# A nanobody at the helical face of a fungal cofilin

The starting design was a 117-residue nanobody set against cofilin, an actin-binding protein, from the Sclerotiniaceae.

Target sequence: MKLQKKIKWIVYKINDEGTKVVVDTSSESADWEPFREVLVNAKALNKNKTQGKGPRYAVYDFNYDLANGEGQRTKLTFISWSPDDASTFPKMMYASTKESFKRALSGLSGDELQANDEADLEENEMLKTVSKGTAALK

Starting nanobody: EVQLVESGGGLVQTGGSLRLSCTASGSISRFNIMGWYRQVPGTQYELVAGIDNGGNADYEDSVKGRFTISRDNAKNTLYLQMNSLKPEDTGMYYCAGLNFRKNSKSWGQGTQVTVSS

In silico complex, binder last:
């Protein structure tokens, strides 16, 4: 019986006007690859009105098994995506907005992830960081 | 931990020039991006200019062609050359540095720029 839906991750973006943070994409599925693809394909407007790589914020509800077999843990985690090949102004805008946006969110575990390239978006690397090395890796 | 201190602000007439400096207490090479923000009292901070480690610079449209951002890693200093100043350039100017490895940023206390008509 499915009377309730739970969001597993949300990706946020700053609107093109630079005035507010809005939802870009969300999912009830914890599948990593769709989440990774939203970040990797994220766009922002460049100064010349073309689209280029863009930063994002995300909140991801990590659920992982402990490597020692002693159960599962969950952590609602804030992720800052700032791709190295994005333009300087979008990266600065996201960095300066981040703390005020985080304060508007509730339930965060207190930990934060910073990702700058596709290697940083590897699921096991994020699990190592989120769990401080205690997660059973996938 | 790395402190940033701005200087070079002041009072200048329309059409004049100022050069802002931002001196760091440590190496600025640790910052992936450095930049300048400004604020007119009662308003939100506005991005003015940014520069990455490769020297790629971006500017807010209203200052493009008039302002030049640069960094000197040997002197641990970020600069903002401001030419053809207008009254709307008046504000408190802040230097910022971003360190993605430490997921941190450093922010100065600001230097005042006032452009009289």
């Amino acid at each position: 019986m499915k009377l309730q839906k739970k969001i597993k991750w949300i990706v946020y973006k700053i609107n093109d006007e630079g005035t507010k943070v809005v939802v870009d994409t969300s999912s009830e599925s914890a599948d990593w690859e769709p989440f990774r693809e939203v970040l990797v394909n994220a766009k922002a407007l460049n100064k010349n009105k073309t689209q280029g790589k863009g930063p994002r914020y995300a909140v991801y509800d990590f659920n992982y098994d402990l490597a020692n077999g002693e159960g599962q843990r969950t952590k609602l985690t804030f992720i800052s995506w700032s791709p190295d090949d994005a333009s300087t102004f979008p990266k600065m805008m996201y960095a300066s907005t981040k703390e005020s946006f985080k304060r508007a969110l509730s339930g965060l575990s207190g930990d934060e992830l910073q990702a700058n390239d596709e290697a940083d978006l590897e699921e096991n690397e994020m699990l190592k960081t989120v769990s401080k090395g205690t997660a059973a890796l996938k | 931990e790395v402190q940033l201190v701005e200087s070079g602000g002041g009072l200048v007439q329309t059409g004049g020039s100022l050069r802002l400096s931002c001196t760091a207490s440590g190496s600025i090479s640790r910052f992936n991006i450095m930049g300048w923000y400004r604020q007119v009292p009662g308003t939100q901070y506005e991005l003015v200019a940014g520069i990455d480690n490769g020297g790629n610079a971006d500017y807010e449209d209203s200052v493009k062609g008039r302002f030049t951002i640069s960094r000197d890693n040997a002197k641990n200093t970020l600069y903002l050359q401001m030419n053809s100043l207008k009254p709307e350039d008046t504000g408190m100017y802040y230097c910022a540095g971003l360190n993605f490895r430490k997921n941190s940023k450093s922010w100065g206390q600001g230097t005042q720029v006032t452009v009289s008509s």

Residues are numbered sequentially along each chain, not by an antibody scheme. Every structure and every verdict on binding below comes from computation, with no experiment behind it.

The nanobody sat on a helical stretch of the target, gathering its Ile33, Tyr37, Leu47 and Leu98 around target Met92. On one side, binder Asp58 and Glu60 met target Phe89. On the other, the third complementarity-determining region (CDR3) reached target Ser82, Lys98, Glu112 and Gln114. Each mutant was made from the incumbent, the best design so far, and compared with it.

## CDR3 and the target helix

The first mutant, Asn103Arg, replaced a CDR3 residue that hydrogen-bonded to target Lys98 and Glu112 and lay against Gln114. It was predicted to impair binding severely, and no reliable pose emerged. A long, positive side chain may have been hard to accommodate beside the target's lysine.

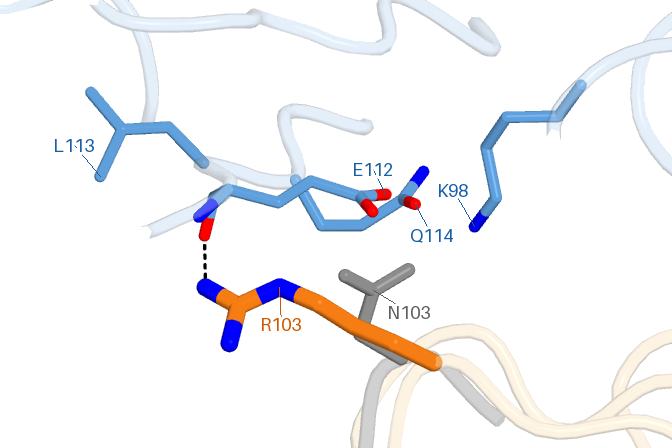
Asn103Arg, with the old side chain gray, the new one orange, and target Lys98, Glu112, Leu113 and Gln114 blue. In every panel, a dashed line is a polar contact in that particular model; the discussion ignores those that don't recur across predictions.

Gly35Asp, Asp58Ser and Phe100Met came together. Gly35 in CDR1 had grazed target Met92, Asp58 in CDR2 had touched target Phe89 and hydrogen-bonded to the Thr88 backbone, and Phe100 had rested on target Ser82. The mutant was expected to be a much weaker binder and could not be placed with confidence. Burying a charge near the methionine was one possible cost, though no change was isolated.

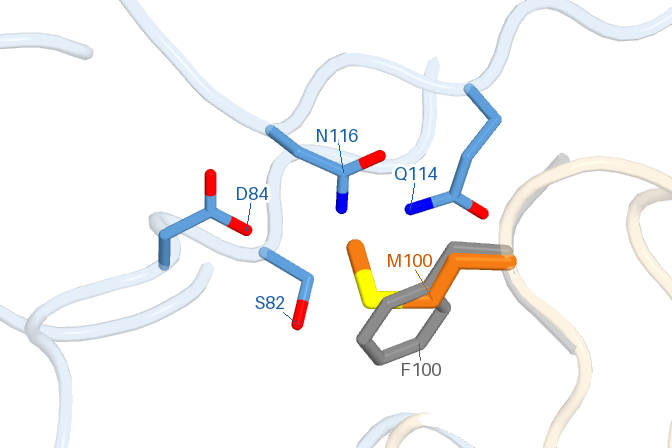
Phe100Met laid onto the earlier pose, near target Ser82, Asp84, Gln114 and Asn116.

Gly35Leu and Asp58Gln altered two of the same sites, joined by Leu98Lys, where the leucine had touched target Met92 and Ala95. Weaker binding was predicted, again with an uncertain pose. Bulk at position 35 or charge against a nonpolar patch could have been responsible.

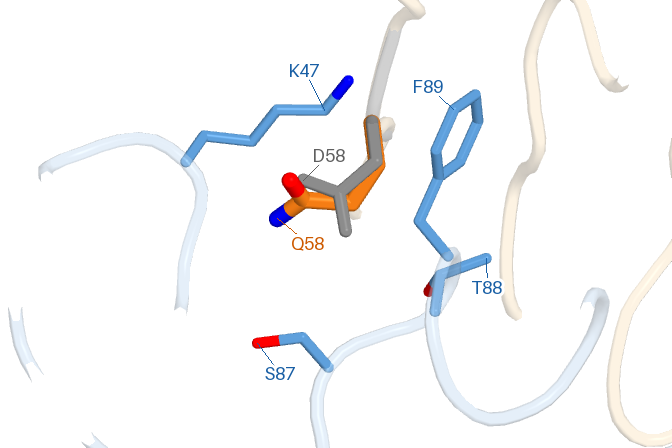
Asp58Gln laid onto the earlier pose, near target Lys47, Thr88 and Phe89.

Leu98Tyr alone put an aromatic ring over target Met92 and Ala95. This change was predicted to improve binding, and the mutant became the incumbent. Tyrosine kept those partners, perhaps covering them better with its broad face. Elsewhere, binder Leu47 left target Met93, and binder Asp58 lost its hold on target Thr88.

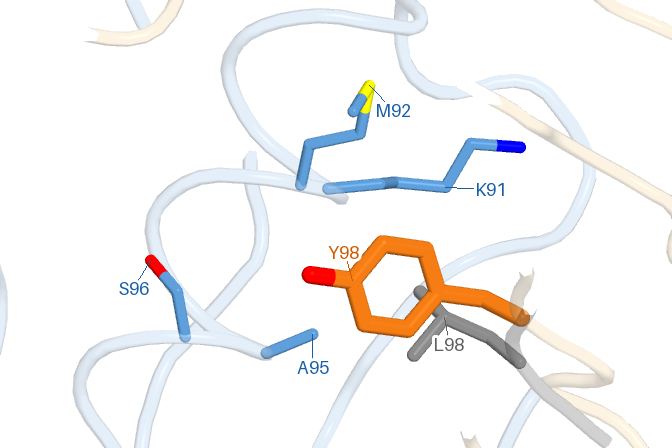
Leu98Tyr beside target Lys91, Met92, Ala95 and Ser96.

Further along CDR3, Lys105Leu replaced a lysine that only brushed target Ala95 and Glu99. The result was expected to be a weaker binder. Leucine settled on target Ala95 and Ser96, but binder Tyr98, Phe100 and Arg101 lost contact with target Met92, Ala95 and Asp117, respectively. The local gain apparently came at the expense of the rest of the loop.

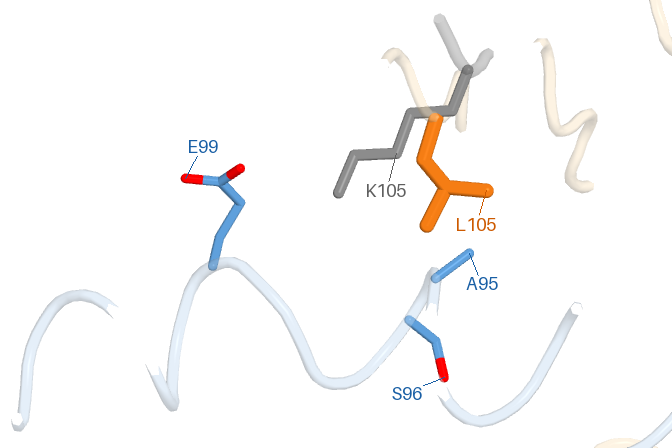
Lys105Leu beside target Ala95, Ser96 and Glu99.

## Around target Met92 and the acidic patch

Asp58Ile removed a carboxylate that now lay against target Lys47 and Phe89. It was predicted to impair binding greatly, leaving no dependable pose. A branched hydrocarbon probably suited this partly polar site poorly.

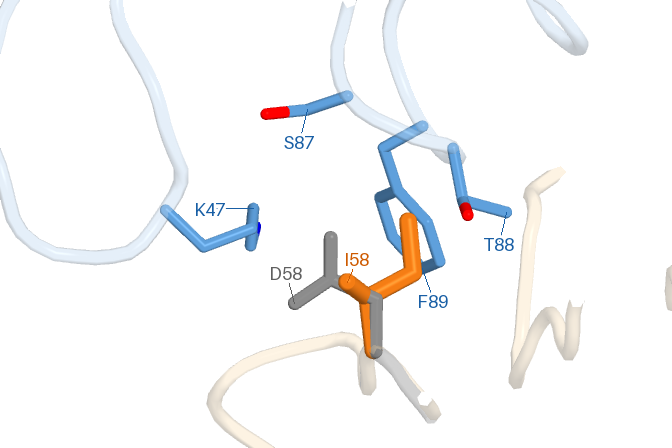
Asp58Ile laid onto the earlier pose, near target Lys47, Thr88 and Phe89.

The next mutant combined Gly35Lys, Asp52Gly and Arg101Tyr. Gly35 and Asp52 had scarcely reached target Met92 and Thr88, respectively, whereas Arg101 in CDR3 had formed salt bridges with target Asp84, Asp117 and Asp120 and touched Asn116. Far weaker binding was predicted, with no settled placement. Losing the salt bridges was a plausible cause, but so was crowding at position 35.

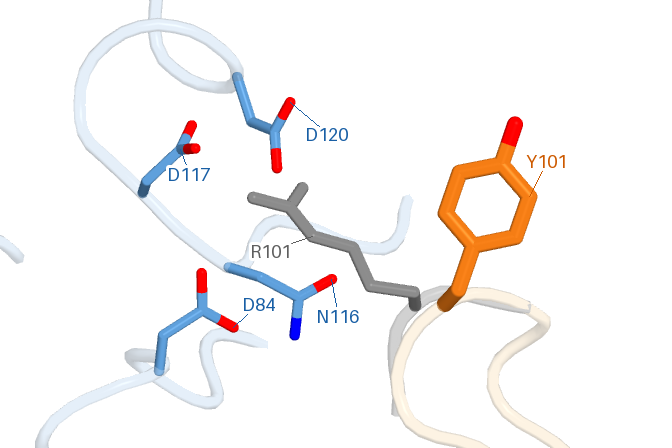
Arg101Tyr laid onto the earlier pose, near target Asp84, Asp117 and Asp120.

Met34Ile changed a CDR1 residue at the fringe of target Met92. It was predicted to impair binding. Isoleucine stayed just as peripheral, and binder Asp58 gained a hydrogen bond to the target Phe89 backbone, but binder Tyr98 and Asn103 drew away from target Met92 and Gln114. The effect was therefore probably indirect.

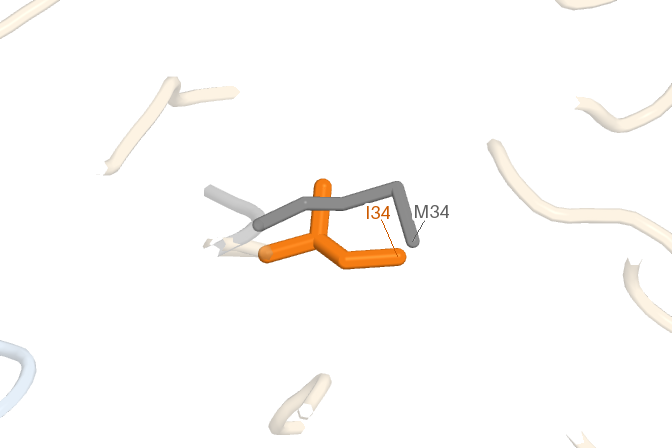
Met34Ile, with no target residue near enough to be drawn.

Arg101Leu, made alone, took away the charge paired with the target's aspartates. This mutant was expected to be a far weaker binder, and its pose was unresolved. Leucine cannot form salt bridges, which suggested that the acidic patch needed a positive partner.

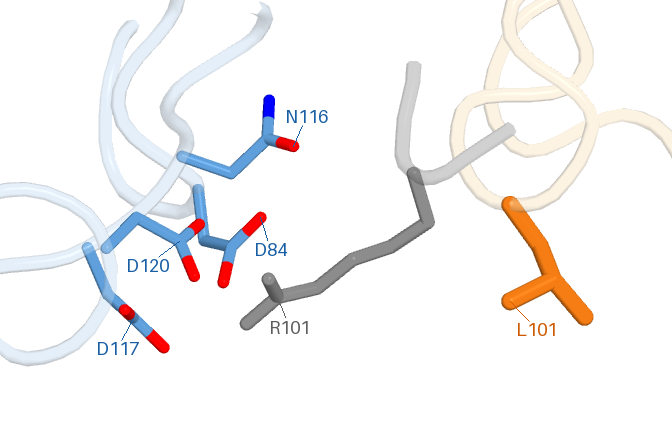
Arg101Leu laid onto the earlier pose, near target Asp84, Asp117 and Asp120.

Gly50Ile and Asn56Leu in CDR2 accompanied the reversion Tyr98Leu. Gly50 had skimmed target Thr88, Phe89 and Met92, Asn56 had just reached target Thr88, and Tyr98 had covered target Met92 and Ala95. Together the changes were predicted to impair binding sharply, and gave no trustworthy pose. Isoleucine may have lacked room where glycine had been, although the three effects could not be separated.

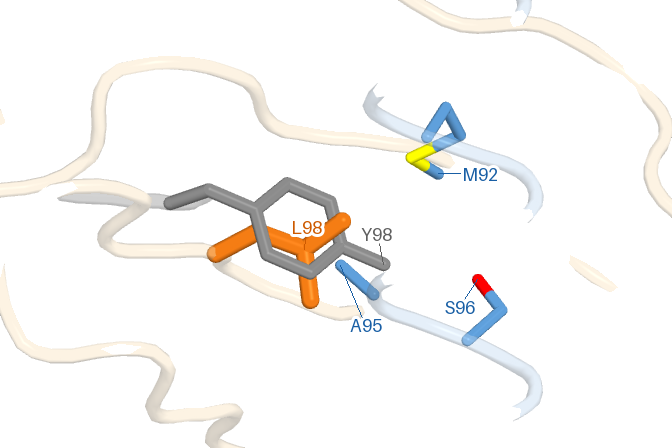
Tyr98Leu, from the triple mutant, beside target Met92, Ala95 and Ser96.

## The start of the helix and the middle of CDR3

Asp58Glu lengthened the acid beside target Lys47 and Phe89 by one methylene group. Expected to be a stronger binder, this mutant took over as incumbent. Glutamate lay against target Thr88 and Phe89 and hydrogen-bonded to their backbone, while binder Leu47 regained target Met93. The extra reach probably let the carboxylate cap the start of the helix, where backbone NH groups lack partners.

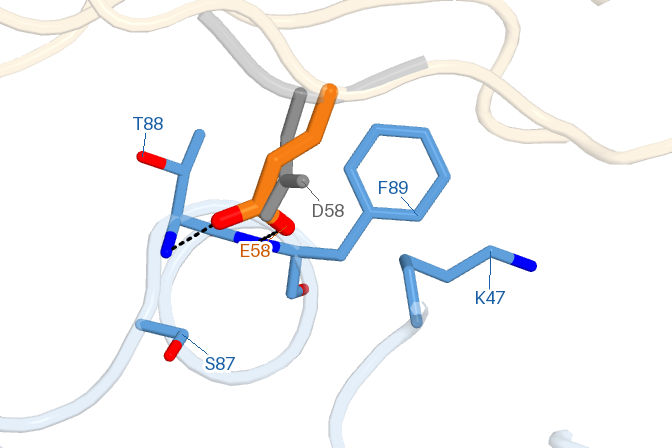
Asp58Glu beside target Lys47, Ser87, Thr88 and Phe89.

Phe100Thr exchanged a ring, by then resting on target Lys91 and Ala95, for a small polar group, at a position whose backbone hydrogen-bonded to target Asn116. The change was predicted to improve binding and was kept. The Thr100 backbone bonded to target Gln114 as well as Asn116, and binder Tyr98 reached target Ser96. Binder Glu60 left target Phe89 and replaced binder Asp61 in a salt bridge with target Lys47. A smaller side chain may have let CDR3 seat more closely.

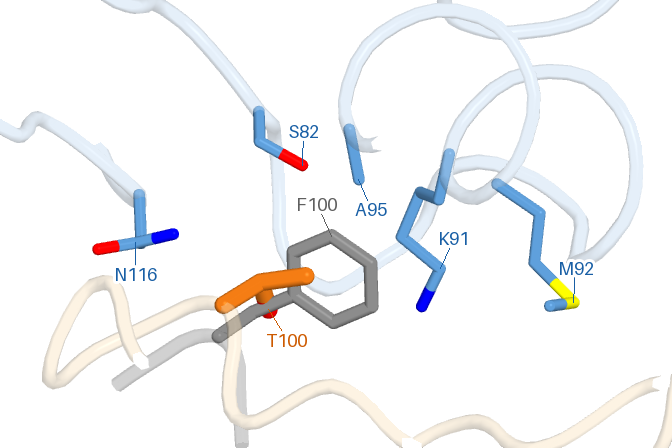
Phe100Thr among target Ser82, Lys91, Ala95 and Asn116.

Arg101Gly deleted the side chain that bridged target Asp84, Asp117 and Asp120. The prediction was for weaker binding. Glycine made only faint contact with target Gln114 and Asn116, and the missing salt bridges again offered the likeliest explanation.

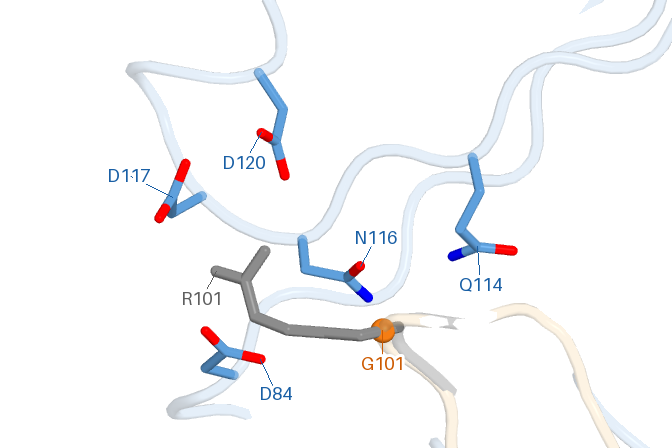
Arg101Gly near target Asp84, Asn116, Asp117 and Asp120.

Tyr98Leu, now on its own, removed the ring spanning target Met92, Ala95 and Ser96. The reversion was predicted to impair binding. Leucine held Met92 and Ala95 but fell short of Ser96, consistent with a preference for broad coverage of the helix.

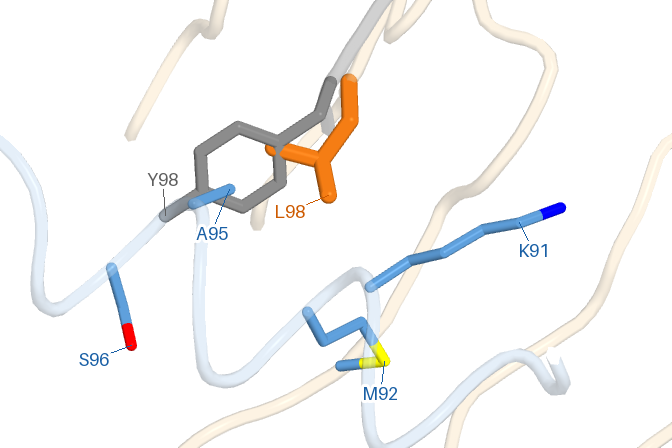
Tyr98Leu beside target Lys91, Met92, Ala95 and Ser96.

Tyr98Thr put a still smaller residue over the same patch. A much weaker binder was expected. Threonine touched only target Ala95, and binder Leu47 lost target Met93, though binder Glu60 recovered target Phe89. The order of tyrosine, leucine and threonine suggested that this position rewarded a large packing surface.

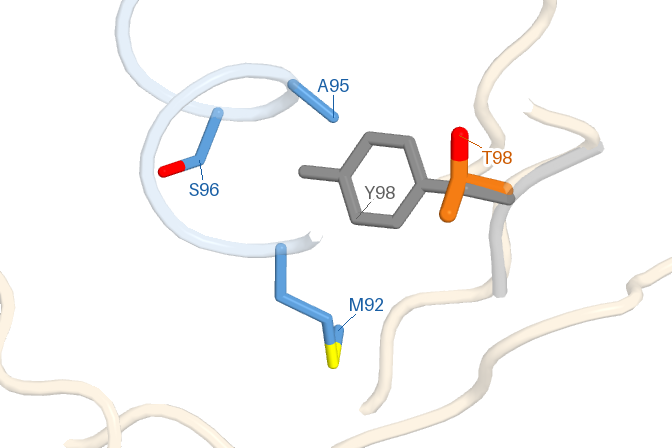
Tyr98Thr beside target Met92, Ala95 and Ser96.

## Target Thr88 and the flanks of the helix

Ile33Met altered a CDR1 residue in contact with target Thr88, Lys91 and Met92. Predicted binding was essentially unchanged, so the incumbent stayed. Methionine kept Lys91 and Met92 but not Thr88, binder Tyr98 left target Ser96, and binder Thr100 lost its backbone hydrogen bonds. The contacts did not explain why these losses cost so little.

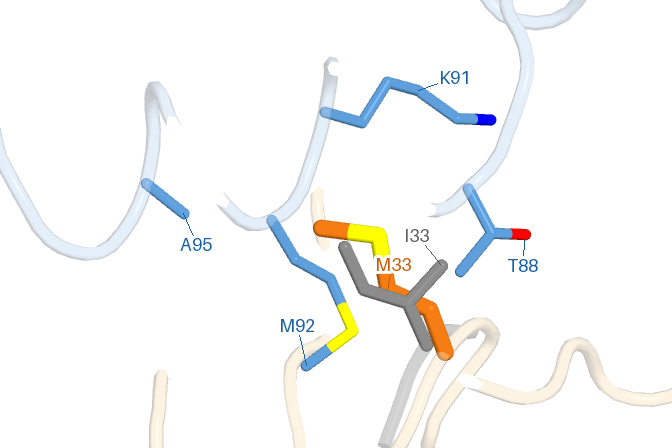
Ile33Met beside target Thr88, Lys91, Met92 and Ala95.

Asp52Lys, Asn103Gly and Lys105Leu were made together. Asp52 and Lys105 had only glancing contact with target Thr88 and Glu99, respectively, while Asn103 had hydrogen-bonded to target Lys98 and Glu112. The combination was predicted to improve binding, and all three changes were carried forward.

Lys52 lay along target Ser87 and Thr88 and hydrogen-bonded to the Ala86 backbone. Gly103 bonded to target Lys98 through its own backbone, and Leu105 covered target Ala95 and Ser96. Binder Tyr98 traded target Ser96 for contact with Lys91 and a hydrogen bond to Ser82. Since Lys105Leu alone had fared poorly in an earlier incumbent, its effect may have depended on its neighbours, and no single change could take the credit.

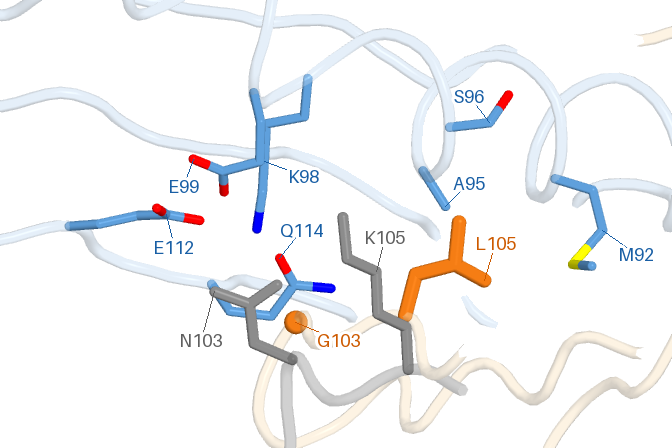
Asn103Gly and Lys105Leu near target Ala95, Ser96, Lys98 and Glu112.

Glu58Leu replaced the acid bonded to the backbone of target Thr88 and Phe89. It was predicted to impair binding severely. Leucine touched target Lys47 and Phe89 without those hydrogen bonds. Binder Lys52 also lost its bond to target Ala86, and binder Leu47 and Glu60 left target Phe89. As with isoleucine here, nonpolar contact seemed a poor substitute for a carboxylate.

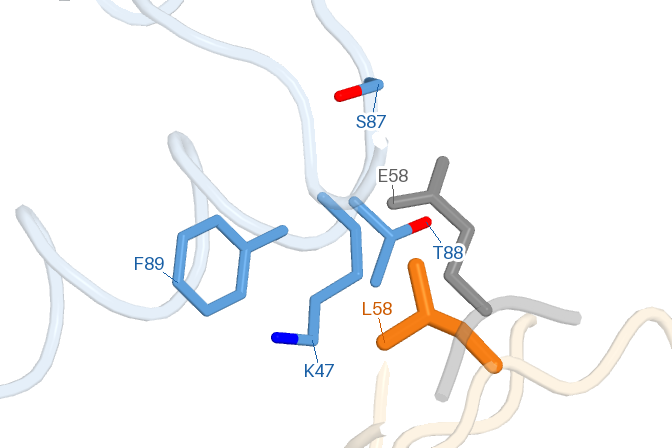
Glu58Leu beside target Lys47, Ser87, Thr88 and Phe89.

## The whole interface

The best design carried Asp52Lys, Asp58Glu, Leu98Tyr, Phe100Thr, Asn103Gly and Lys105Leu. It was expected to be a far stronger binder than the start, and its interface was modelled with confidence.

Final nanobody: EVQLVESGGGLVQTGGSLRLSCTASGSISRFNIMGWYRQVPGTQYELVAGIKNGGNAEYEDSVKGRFTISRDNAKNTLYLQMNSLKPEDTGMYYCAGYNTRKGSLSWGQGTQVTVSS

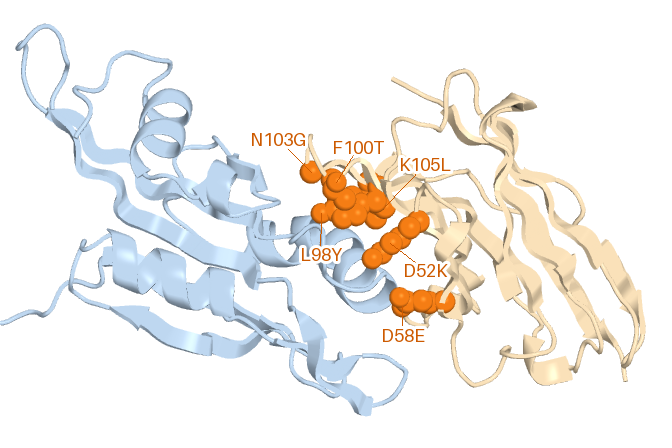
The final complex, with the target pale blue, the binder pale orange and the side chains that differ from the start as orange spheres.

The predictions favored a largely nonpolar cradle for target Met92, built from binder Ile33, Tyr37, Leu47 and Tyr98. Methionine was tolerated at position 33, while position 98 did best with the broad tyrosine ring. Charged anchors flanked this core: glutamate at binder position 58 for the backbone at the start of the helix, and arginine at 101 for the acidic patch, where it ended up paired with target Asp120 and hydrogen-bonded to Asn116. Small threonine was preferred to phenylalanine at 100, and binder Lys52, Gly103 and Leu105 were supported only as a set.

The predictions disfavored aliphatic side chains at binder position 58, loss of the charge at 101, smaller residues at 98, arginine at 103 and isoleucine at 34. Every mutant that enlarged binder Gly35 or Gly50 also fared poorly, although each carried other changes too.